The target was the putative replication termination protein of Jenstvirus jenst, possibly a single domain of it.

Target sequence: MMKRNNRERNFLTKQRAFLKVYLITKIKKGRSYGLQLARELADEFIRDGFVPTSAEVYRSLDELVEQGIVSRHTQLQEGTEKKPIIIYKISDLHRADSYLQLVQQDLKRSQRLIEKALKDNFHK

Starting nanobody, numbered sequentially along the chain: QVQLVESGGGLVQAGGSLRLSCAASGFIDGVLLRAWYRQAPGKEREWVAAIFDDDDSTKYADSVKGRFTISRDNAKNTVYLQMNSLKPEDTAVYYCYVSGYRDYWGQGTQVTVSA

Backbone model:
């Protein structure tokens, strides 16, 4: 069984913040299901060999709820005896936009550091 | 404790066909998708194909579209890759991948396509 060691590959990673940017953007556009969000992230990144697990997606959603950016709702499906479903919505658009701005700054700094490392130590 | 076991690899002449299988040894929680990746010697692992568990929709890398077909048998907990019109550049170790609550990788099976 191949075991992935994220600690060895976490240099300059903002994986949780990276996922949160995509999650906030998709929820703002009306995506509300955790499974739908996970599916769309997989579609976005499967070609790059980066498919976030559903645990990583839900953990990121939990953090957005704790930050007051997203709210979680439990909703019974009408006309069925199926399990309640979990719906996510933006709870504070100002907090969402402020968080996106901060992560943008962090992503730009990380990009500069990665570009510097590649330029200084590798020739392509 | 869940294991993914690939089978069906081997040596085949260009233009030939192989069918890869990947069986999961037990229940995998929250499966989103099943996929095949491949890695040729000295190259990065690359994605080949995926099938989504909720609707059986499929996606393929451009290099294999029209030649490879991913499918699954839910009752056998198995995903397949039918590989037709094989080319020498398809030579690689093929890995089964399942993304669910956690992700799982198989050990890989060698496919060698001779000219």
């Amino acid at each position: 069984m191949m075991k992935r060691n994220n600690r060895e590959r976490n240099f300059l990673t903002k994986q949780r913040a990276f996922l949160k940017v995509y999650l906030i953007t998709k929820i703002k556009k009306g995506r509300s299901y955790g499974l739908q969000l996970a599916r769309e992230l997989a579609d976005e990144f499967i070609r790059d060999g980066f498919v976030p697990t559903s645990a990583e997606v839900y953990r990121s959603l939990d953090e957005l709820v704790e930050q007051g950016i997203v709210s979680r709702h439990t909703q019974l499906q009408e006309g069925t005896e199926k399990k309640p479903i979990i719906i996510y919505k933006i709870s504070d658009l100002h907090r969402a936009d402020s968080y996106l701005q901060l992560v943008q700054q962090d992503l730009k700094r990380s990009q500069r550091l990665i570009e510097k490392a590649l330029k200084d130590n590798f020739h392509k | 404790q869940v294991q993914l076991v690939e089978s069906g690899g081997g040596l085949v002449q260009a233009g030939g066909s192989l069918r890869l299988s990947c069986a999961a040894s037990g229940f995998i929680d929250g499966v989103l998708l099943r996929a095949w990746y491949r890695q040729a010697p000295g190259k990065e692992r690359e994605w080949v194909a995926a099938i989504f568990d909720d609707d059986d929709s499929t996606k393929y890398a451009d290099s294999v579209k029209g030649r490879f077909t991913i499918s699954r048998d839910n009752a056998k907990n198995t995903v397949y890759l039918q590989m037709n019109s094989l080319k020498p550049e398809d030579t690689a170790v093929y890995y089964c991948y399942v993304s669910g609550y956690r992700d799982y990788w198989g050990q890989g099976t060698q496919v060698t396509v001779s000219a």

Every structure and every effect on binding described here was computed, and none was measured.

The first step combined D54F in the binder's CDR2 with Y101D in CDR3. D54 had formed a salt bridge with target R39, while Y101 had rested on target A55 and hydrogen-bonded through its backbone to target S54 and A55. The pair was predicted to weaken binding. F54 lay against target L35 and R39 without the charge pairing, and D101 only grazed the target. Either change could have been responsible, and the starting design remained the current lead.

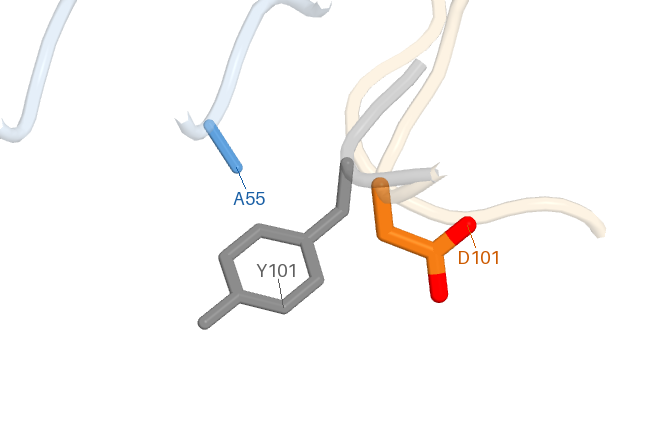
Y101D near target A55, with the old binder laid onto the new pose, the old side chain gray, the new one orange and target residues blue. Here and below, any dashes link polar atoms that lie close in one sampled model; the text goes by what most predictions agree on, which may be fewer bonds.

Next came R102G, at a CDR3 residue that had only brushed target T53. Predicted binding was essentially unchanged, and the substitution was not kept. Glycine made the same faint contact, suggesting that the long, charged side chain had contributed little.

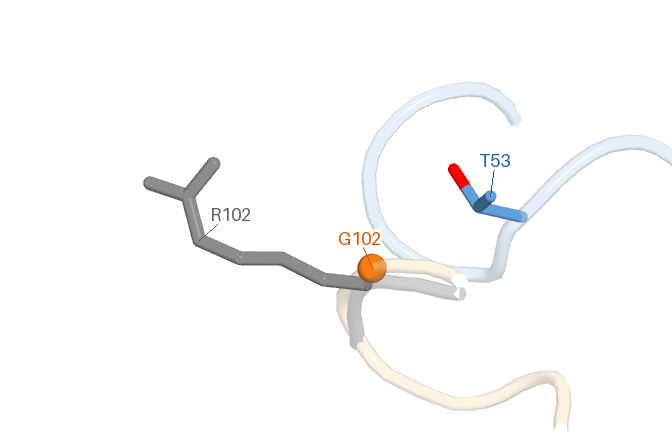
R102G beside target T53.

G100L and Y101G were then tried together. Both original CDR3 residues had made backbone hydrogen bonds to the target, G100 with S54 and Y101 with S54 and A55. This variant was inferior by the score. The pose shifted, those bonds disappeared, and both new residues merely skimmed target T53. Leucine may have been too bulky for so close an approach, or glycine may have loosened the loop.

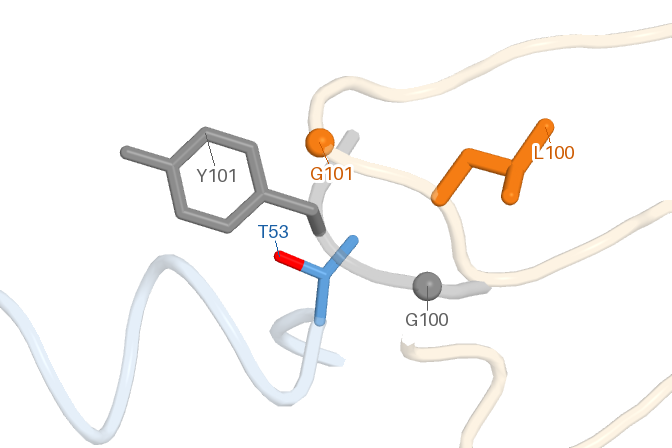
Y101G and G100L near target T53, with the old binder laid onto the new pose.

The following step paired L33H in CDR1 with R102S. L33 had sat against target I46, and R102 had hardly reached target T53. The result was a large predicted loss, and the complex could not be modelled with confidence. Since R102 had already tolerated glycine, the likelier cause was the polar histidine facing a hydrophobic patch, although it was not tested alone.

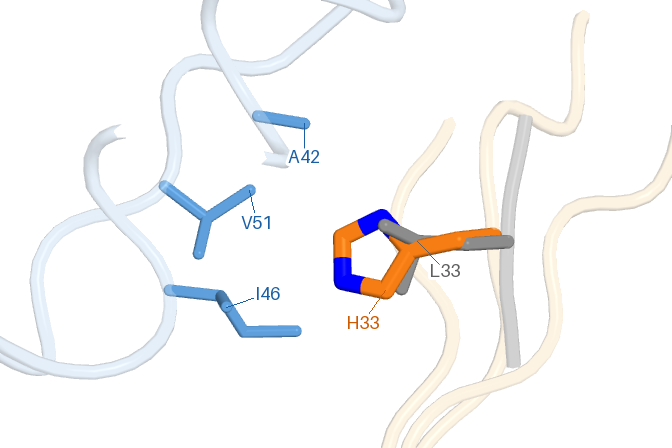
L33H with target A42, I46 and V51.

G30D and L32I both altered CDR1, where G30 had been in slight contact with target S54 and L32 had leaned on target A38 and R39. The pair was predicted to bind better and became the current lead. I32 kept those contacts and added target T53 and S54, while D30 lightly touched target L35, S54 and Y58. Elsewhere, the backbone of binder Y60 gained a hydrogen bond to target R47. The branched isoleucine may have fitted more snugly, but the credit could not be divided between the substitutions.

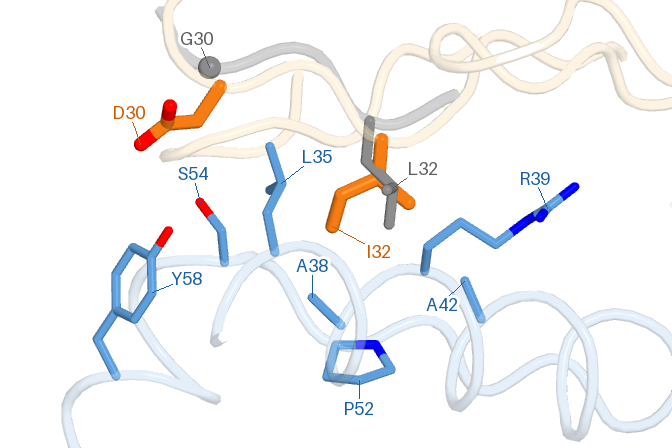
L32I and G30D among target L35, A38, R39, A42, P52, S54 and Y58.

F52I replaced a CDR2 aromatic ring that lay across target R39, A42 and D43 in the current lead. It was expected to hurt and was dropped. Isoleucine reached only D43, and binder D55 and S57 lost their polar contacts with target R39, though binder D53 gained a salt bridge to it. The broad, flat ring probably covered this stretch of helix in a way that a shorter aliphatic side chain could not.

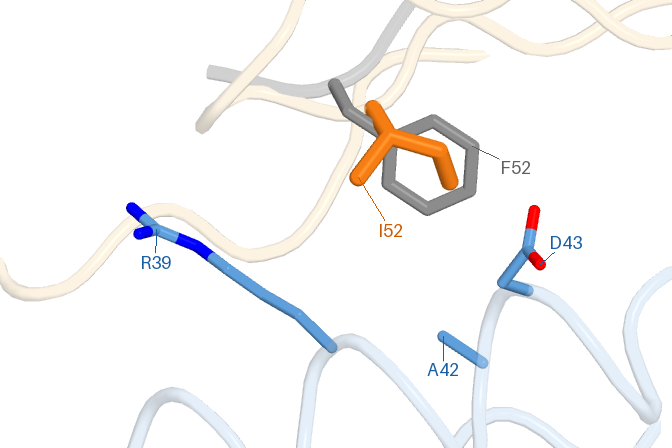
F52I against target R39, A42 and D43.

Back in CDR3, S99F was combined with G100S. S99 had made only glancing contact with target V51, P52 and T53, and G100 had been bonded backbone to backbone with target S54. Binding was predicted to be far weaker. F99 pressed against target A42, T53 and S54, but the bonds between the two backbones at binder positions 100 and 101 were lost. The added bulk plausibly pushed the loop out of alignment, at a cost that new packing did not repay.

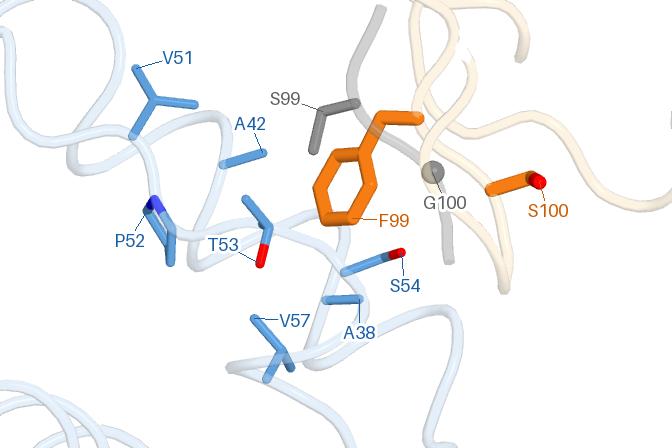
S99F and G100S among target A38, A42, V51, P52, T53, S54 and V57.

S99N changed the same lightly engaged serine on its own. The score hardly moved, so the current lead stood. Asparagine touched target V51 and hydrogen-bonded to the backbone of target P52, while binder I32 lost contact with target A38 and S54. A modest polar side chain apparently fitted here, with gains and losses roughly cancelling.

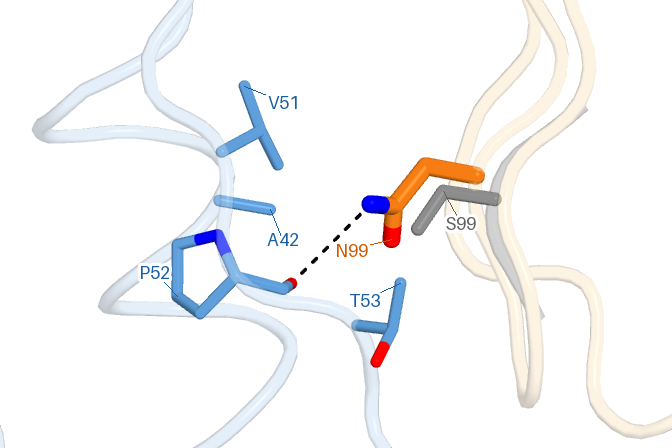
S99N beside target A42, V51, P52 and T53.

The next step joined R34Y, at a CDR1 residue with no lasting target contact, to G100A, at the glycine bonded to target S54. Neither a gain nor a loss was predicted, and the pair was set aside. Y34 stayed clear of the target, and A100 preserved the backbone bonds. Position 100 therefore seemed to have room for a methyl group and did not strictly need glycine.

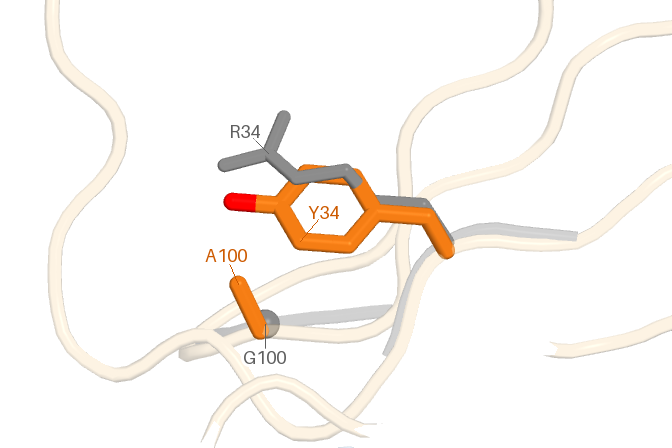
G100A and R34Y, with no target residue close enough to be drawn.

L33I was tested with D54Y. In the current lead, L33 sat loosely by target A42, I46 and V51, and D54 both touched target R39 and formed a salt bridge with it. The combination gave a predicted loss. I33 settled against target I46, Y54 kept contact with R39 but not the salt bridge, and binder Y60 lost its bond to target R47. The altered branching at 33 or the ring at 54 could each have been the cause.

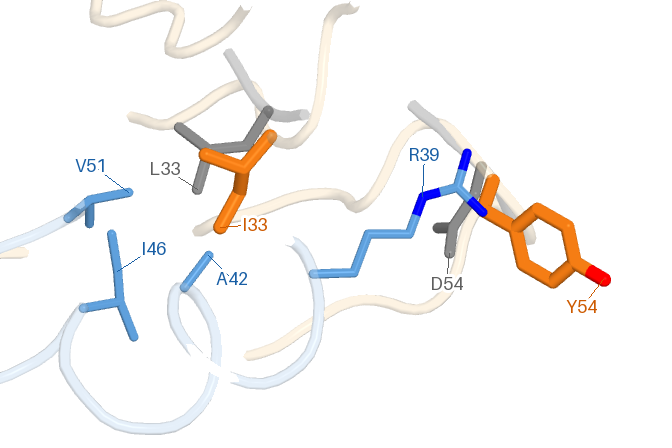
L33I and D54Y with target R39, A42, I46 and V51.

D29E lengthened an acidic CDR1 residue that had no stable contact with the target. It was expected neither to help nor to hurt, and was not retained. Glutamate made no steady contact either, which probably explained the indifference.

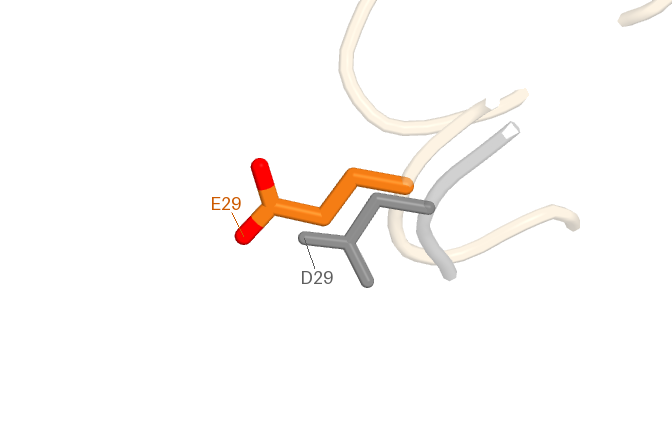
D29E, with no target residue near enough to be drawn.

K59G removed a CDR2 lysine that had formed a salt bridge with target D43 and a hydrogen bond to its backbone, while also lying near the like-charged target R47. The variant was predicted to bind worse. Glycine no longer engaged the target, and binder D62 lost its salt bridge with R47 as well. The attraction to D43 had evidently been worth more than any repulsion from R47, so the lysine stayed.

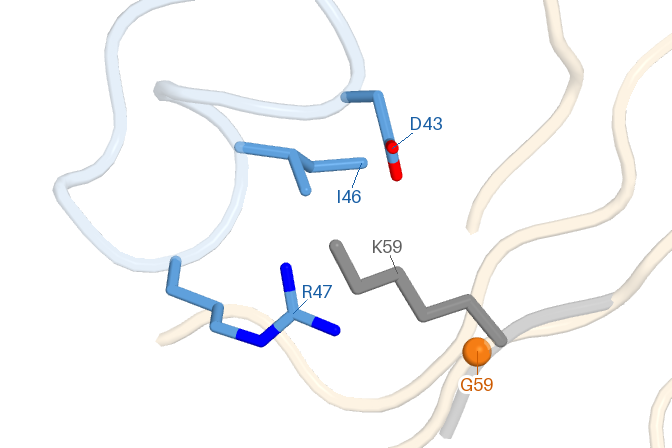
K59G near target D43, I46 and R47.

Y101T was a single substitution at the tyrosine that rested on target A55 and made backbone bonds to target S54 and A55. It came out level with the current lead by the score and was not adopted. T101 gave up those contacts, but binder D30 gained a hydrogen bond to target S54 and binder S99 one to target P52. These may have compensated, so the tyrosine did not appear indispensable.

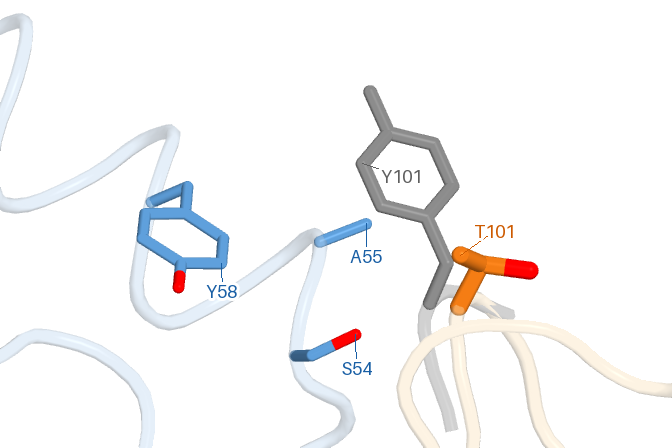
Y101T beside target S54, A55 and Y58.

D54P put proline in place of the aspartate paired with target R39. No clear change in binding was predicted, and the current lead was kept. Proline still touched R39, but the salt bridge went, along with the contacts that binder F52, D55 and S57 had made to that arginine. Meanwhile, binder V31 bonded to R39 through its backbone, and binder D30 engaged target L35 and S54. The charge pairing thus looked replaceable, and its loss alone was unlikely to explain the earlier results with aromatic residues at 54.

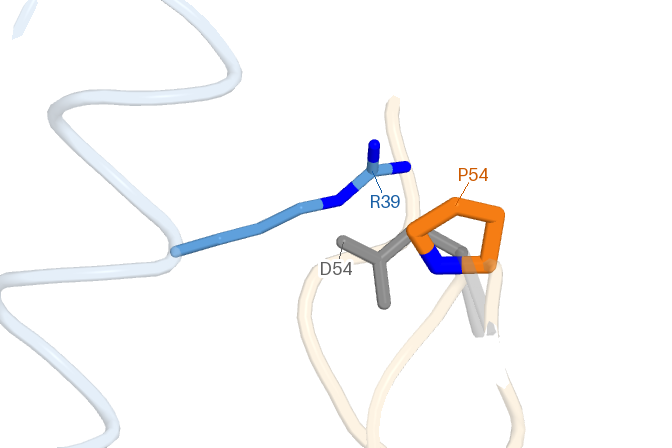
D54P next to target R39.

L33Y enlarged the leucine that sat loosely beside target A42, I46 and V51. It was predicted to weaken binding sharply. Tyrosine packed against all three, so the contacts alone did not explain the result. Together with the histidine and isoleucine variants, it suggested a hydrophobic site suited to leucine's shape, where a large ring with a polar tip might cause crowding.

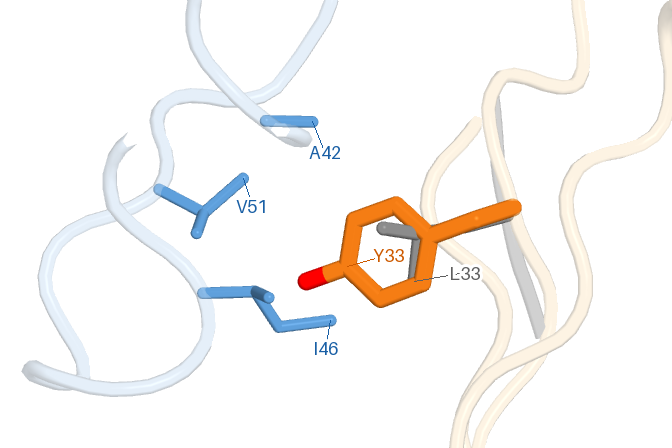
L33Y against target A42, I46 and V51.

F52L and D54F were then combined in CDR2, where F52 had covered target R39, A42 and D43 and D54 had paired with R39. This design was inferior to the current lead by the score. L52 touched only D43, F54 lay on R39 without a salt bridge, and binder D55 and S57 lost their hold on that arginine. The resemblance to F52I pointed toward the missing ring at 52, though D54F may have contributed.

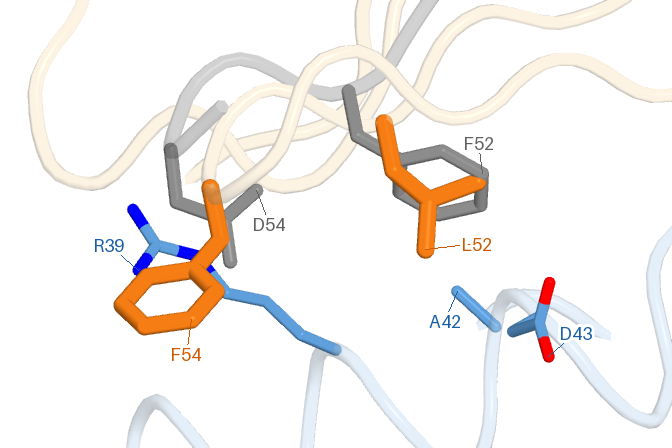
F52L and D54F with target R39, A42 and D43.

Y101F removed only the hydroxyl from the tyrosine lying on target A55. Predicted binding stayed about the same, and the substitution was not carried forward. Phenylalanine kept the packing and the backbone bonds to target S54 and A55, implying that the hydroxyl had added little.

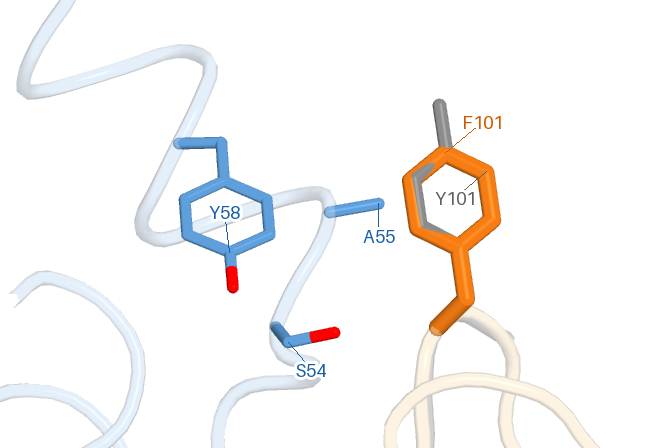
Y101F beside target S54, A55 and Y58.

V31L changed a CDR1 residue that had made no persistent contact with the target. It was predicted to strengthen binding, and the variant became the current lead. Leucine made no steady contact either, but its neighbor D30 now packed against target L35 and S54 and hydrogen-bonded to S54, while binder I32 let go of S54. The benefit was probably indirect, through the shape of the loop, although similar D30 contacts had appeared in variants with no predicted gain.

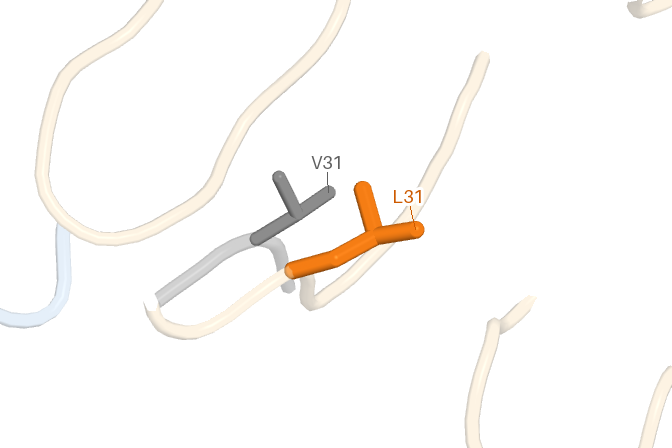
V31L, with no target residue close enough to be drawn.

S99N was tried again on this new background, where the serine still only grazed target V51, P52 and T53. Once more the prediction showed no real difference. Asparagine touched target V51 and this time hydrogen-bonded to its backbone, but the extra bond seemed to offer no net advantage, and the serine stayed.

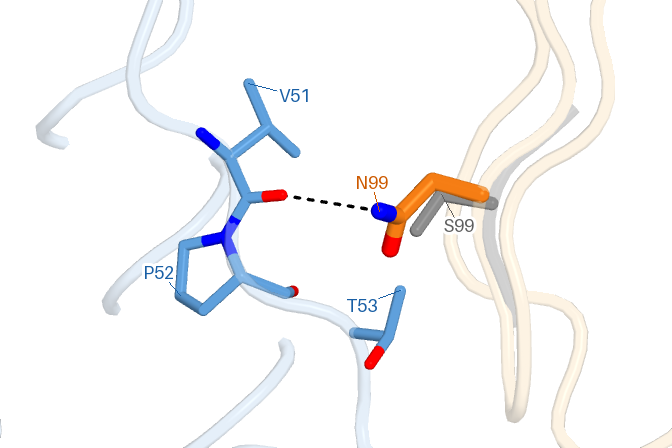
S99N near target V51, P52 and T53.

The best design overall carried G30D, V31L and L32I, all in CDR1. It was predicted to bind far better than the starting nanobody, with a confidently modelled interface.

Final sequence: QVQLVESGGGLVQAGGSLRLSCAASGFIDDLILRAWYRQAPGKEREWVAAIFDDDDSTKYADSVKGRFTISRDNAKNTVYLQMNSLKPEDTAVYYCYVSGYRDYWGQGTQVTVSA

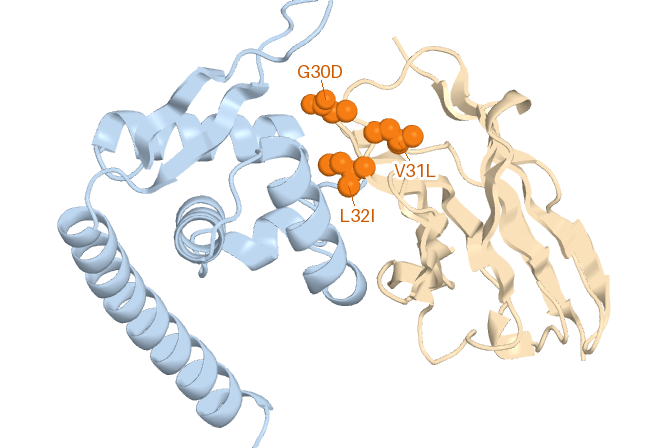
The whole final complex, with the target pale blue, the binder pale orange and the side chains that differ from the start as orange spheres.

Along the target helix running from L35 to R47, the predictions favored an aromatic ring at binder position 52 over target R39, A42 and D43, a lysine at 59 paired with target D43, and a leucine at 33 beside target I46. Binder D54, D55 and S57 surrounded target R39, though that polar network could be traded for other contacts. Framework residues completed the interface without being varied, with binder W47 on target I46 and R47, D62 paired with target R47, Y97 on target V51, and R45 and Y95 on target M2.

In CDR1, the predictions favored aspartate at 30, hydrogen-bonded to target S54 and Y58, together with isoleucine at 32 against target L35 and R39, and leucine between them. In CDR3, they favored small residues at 99 and 100 that let the backbone approach target T53 to A55, while position 101 accepted tyrosine, phenylalanine or threonine. The changes to avoid, by these predictions, were a polar ring at 33, an aliphatic residue at 52 and removal of the lysine at 59. Bulk at 99 or 100 and a ring at 54 were also suspect, although they were only tested alongside other substitutions.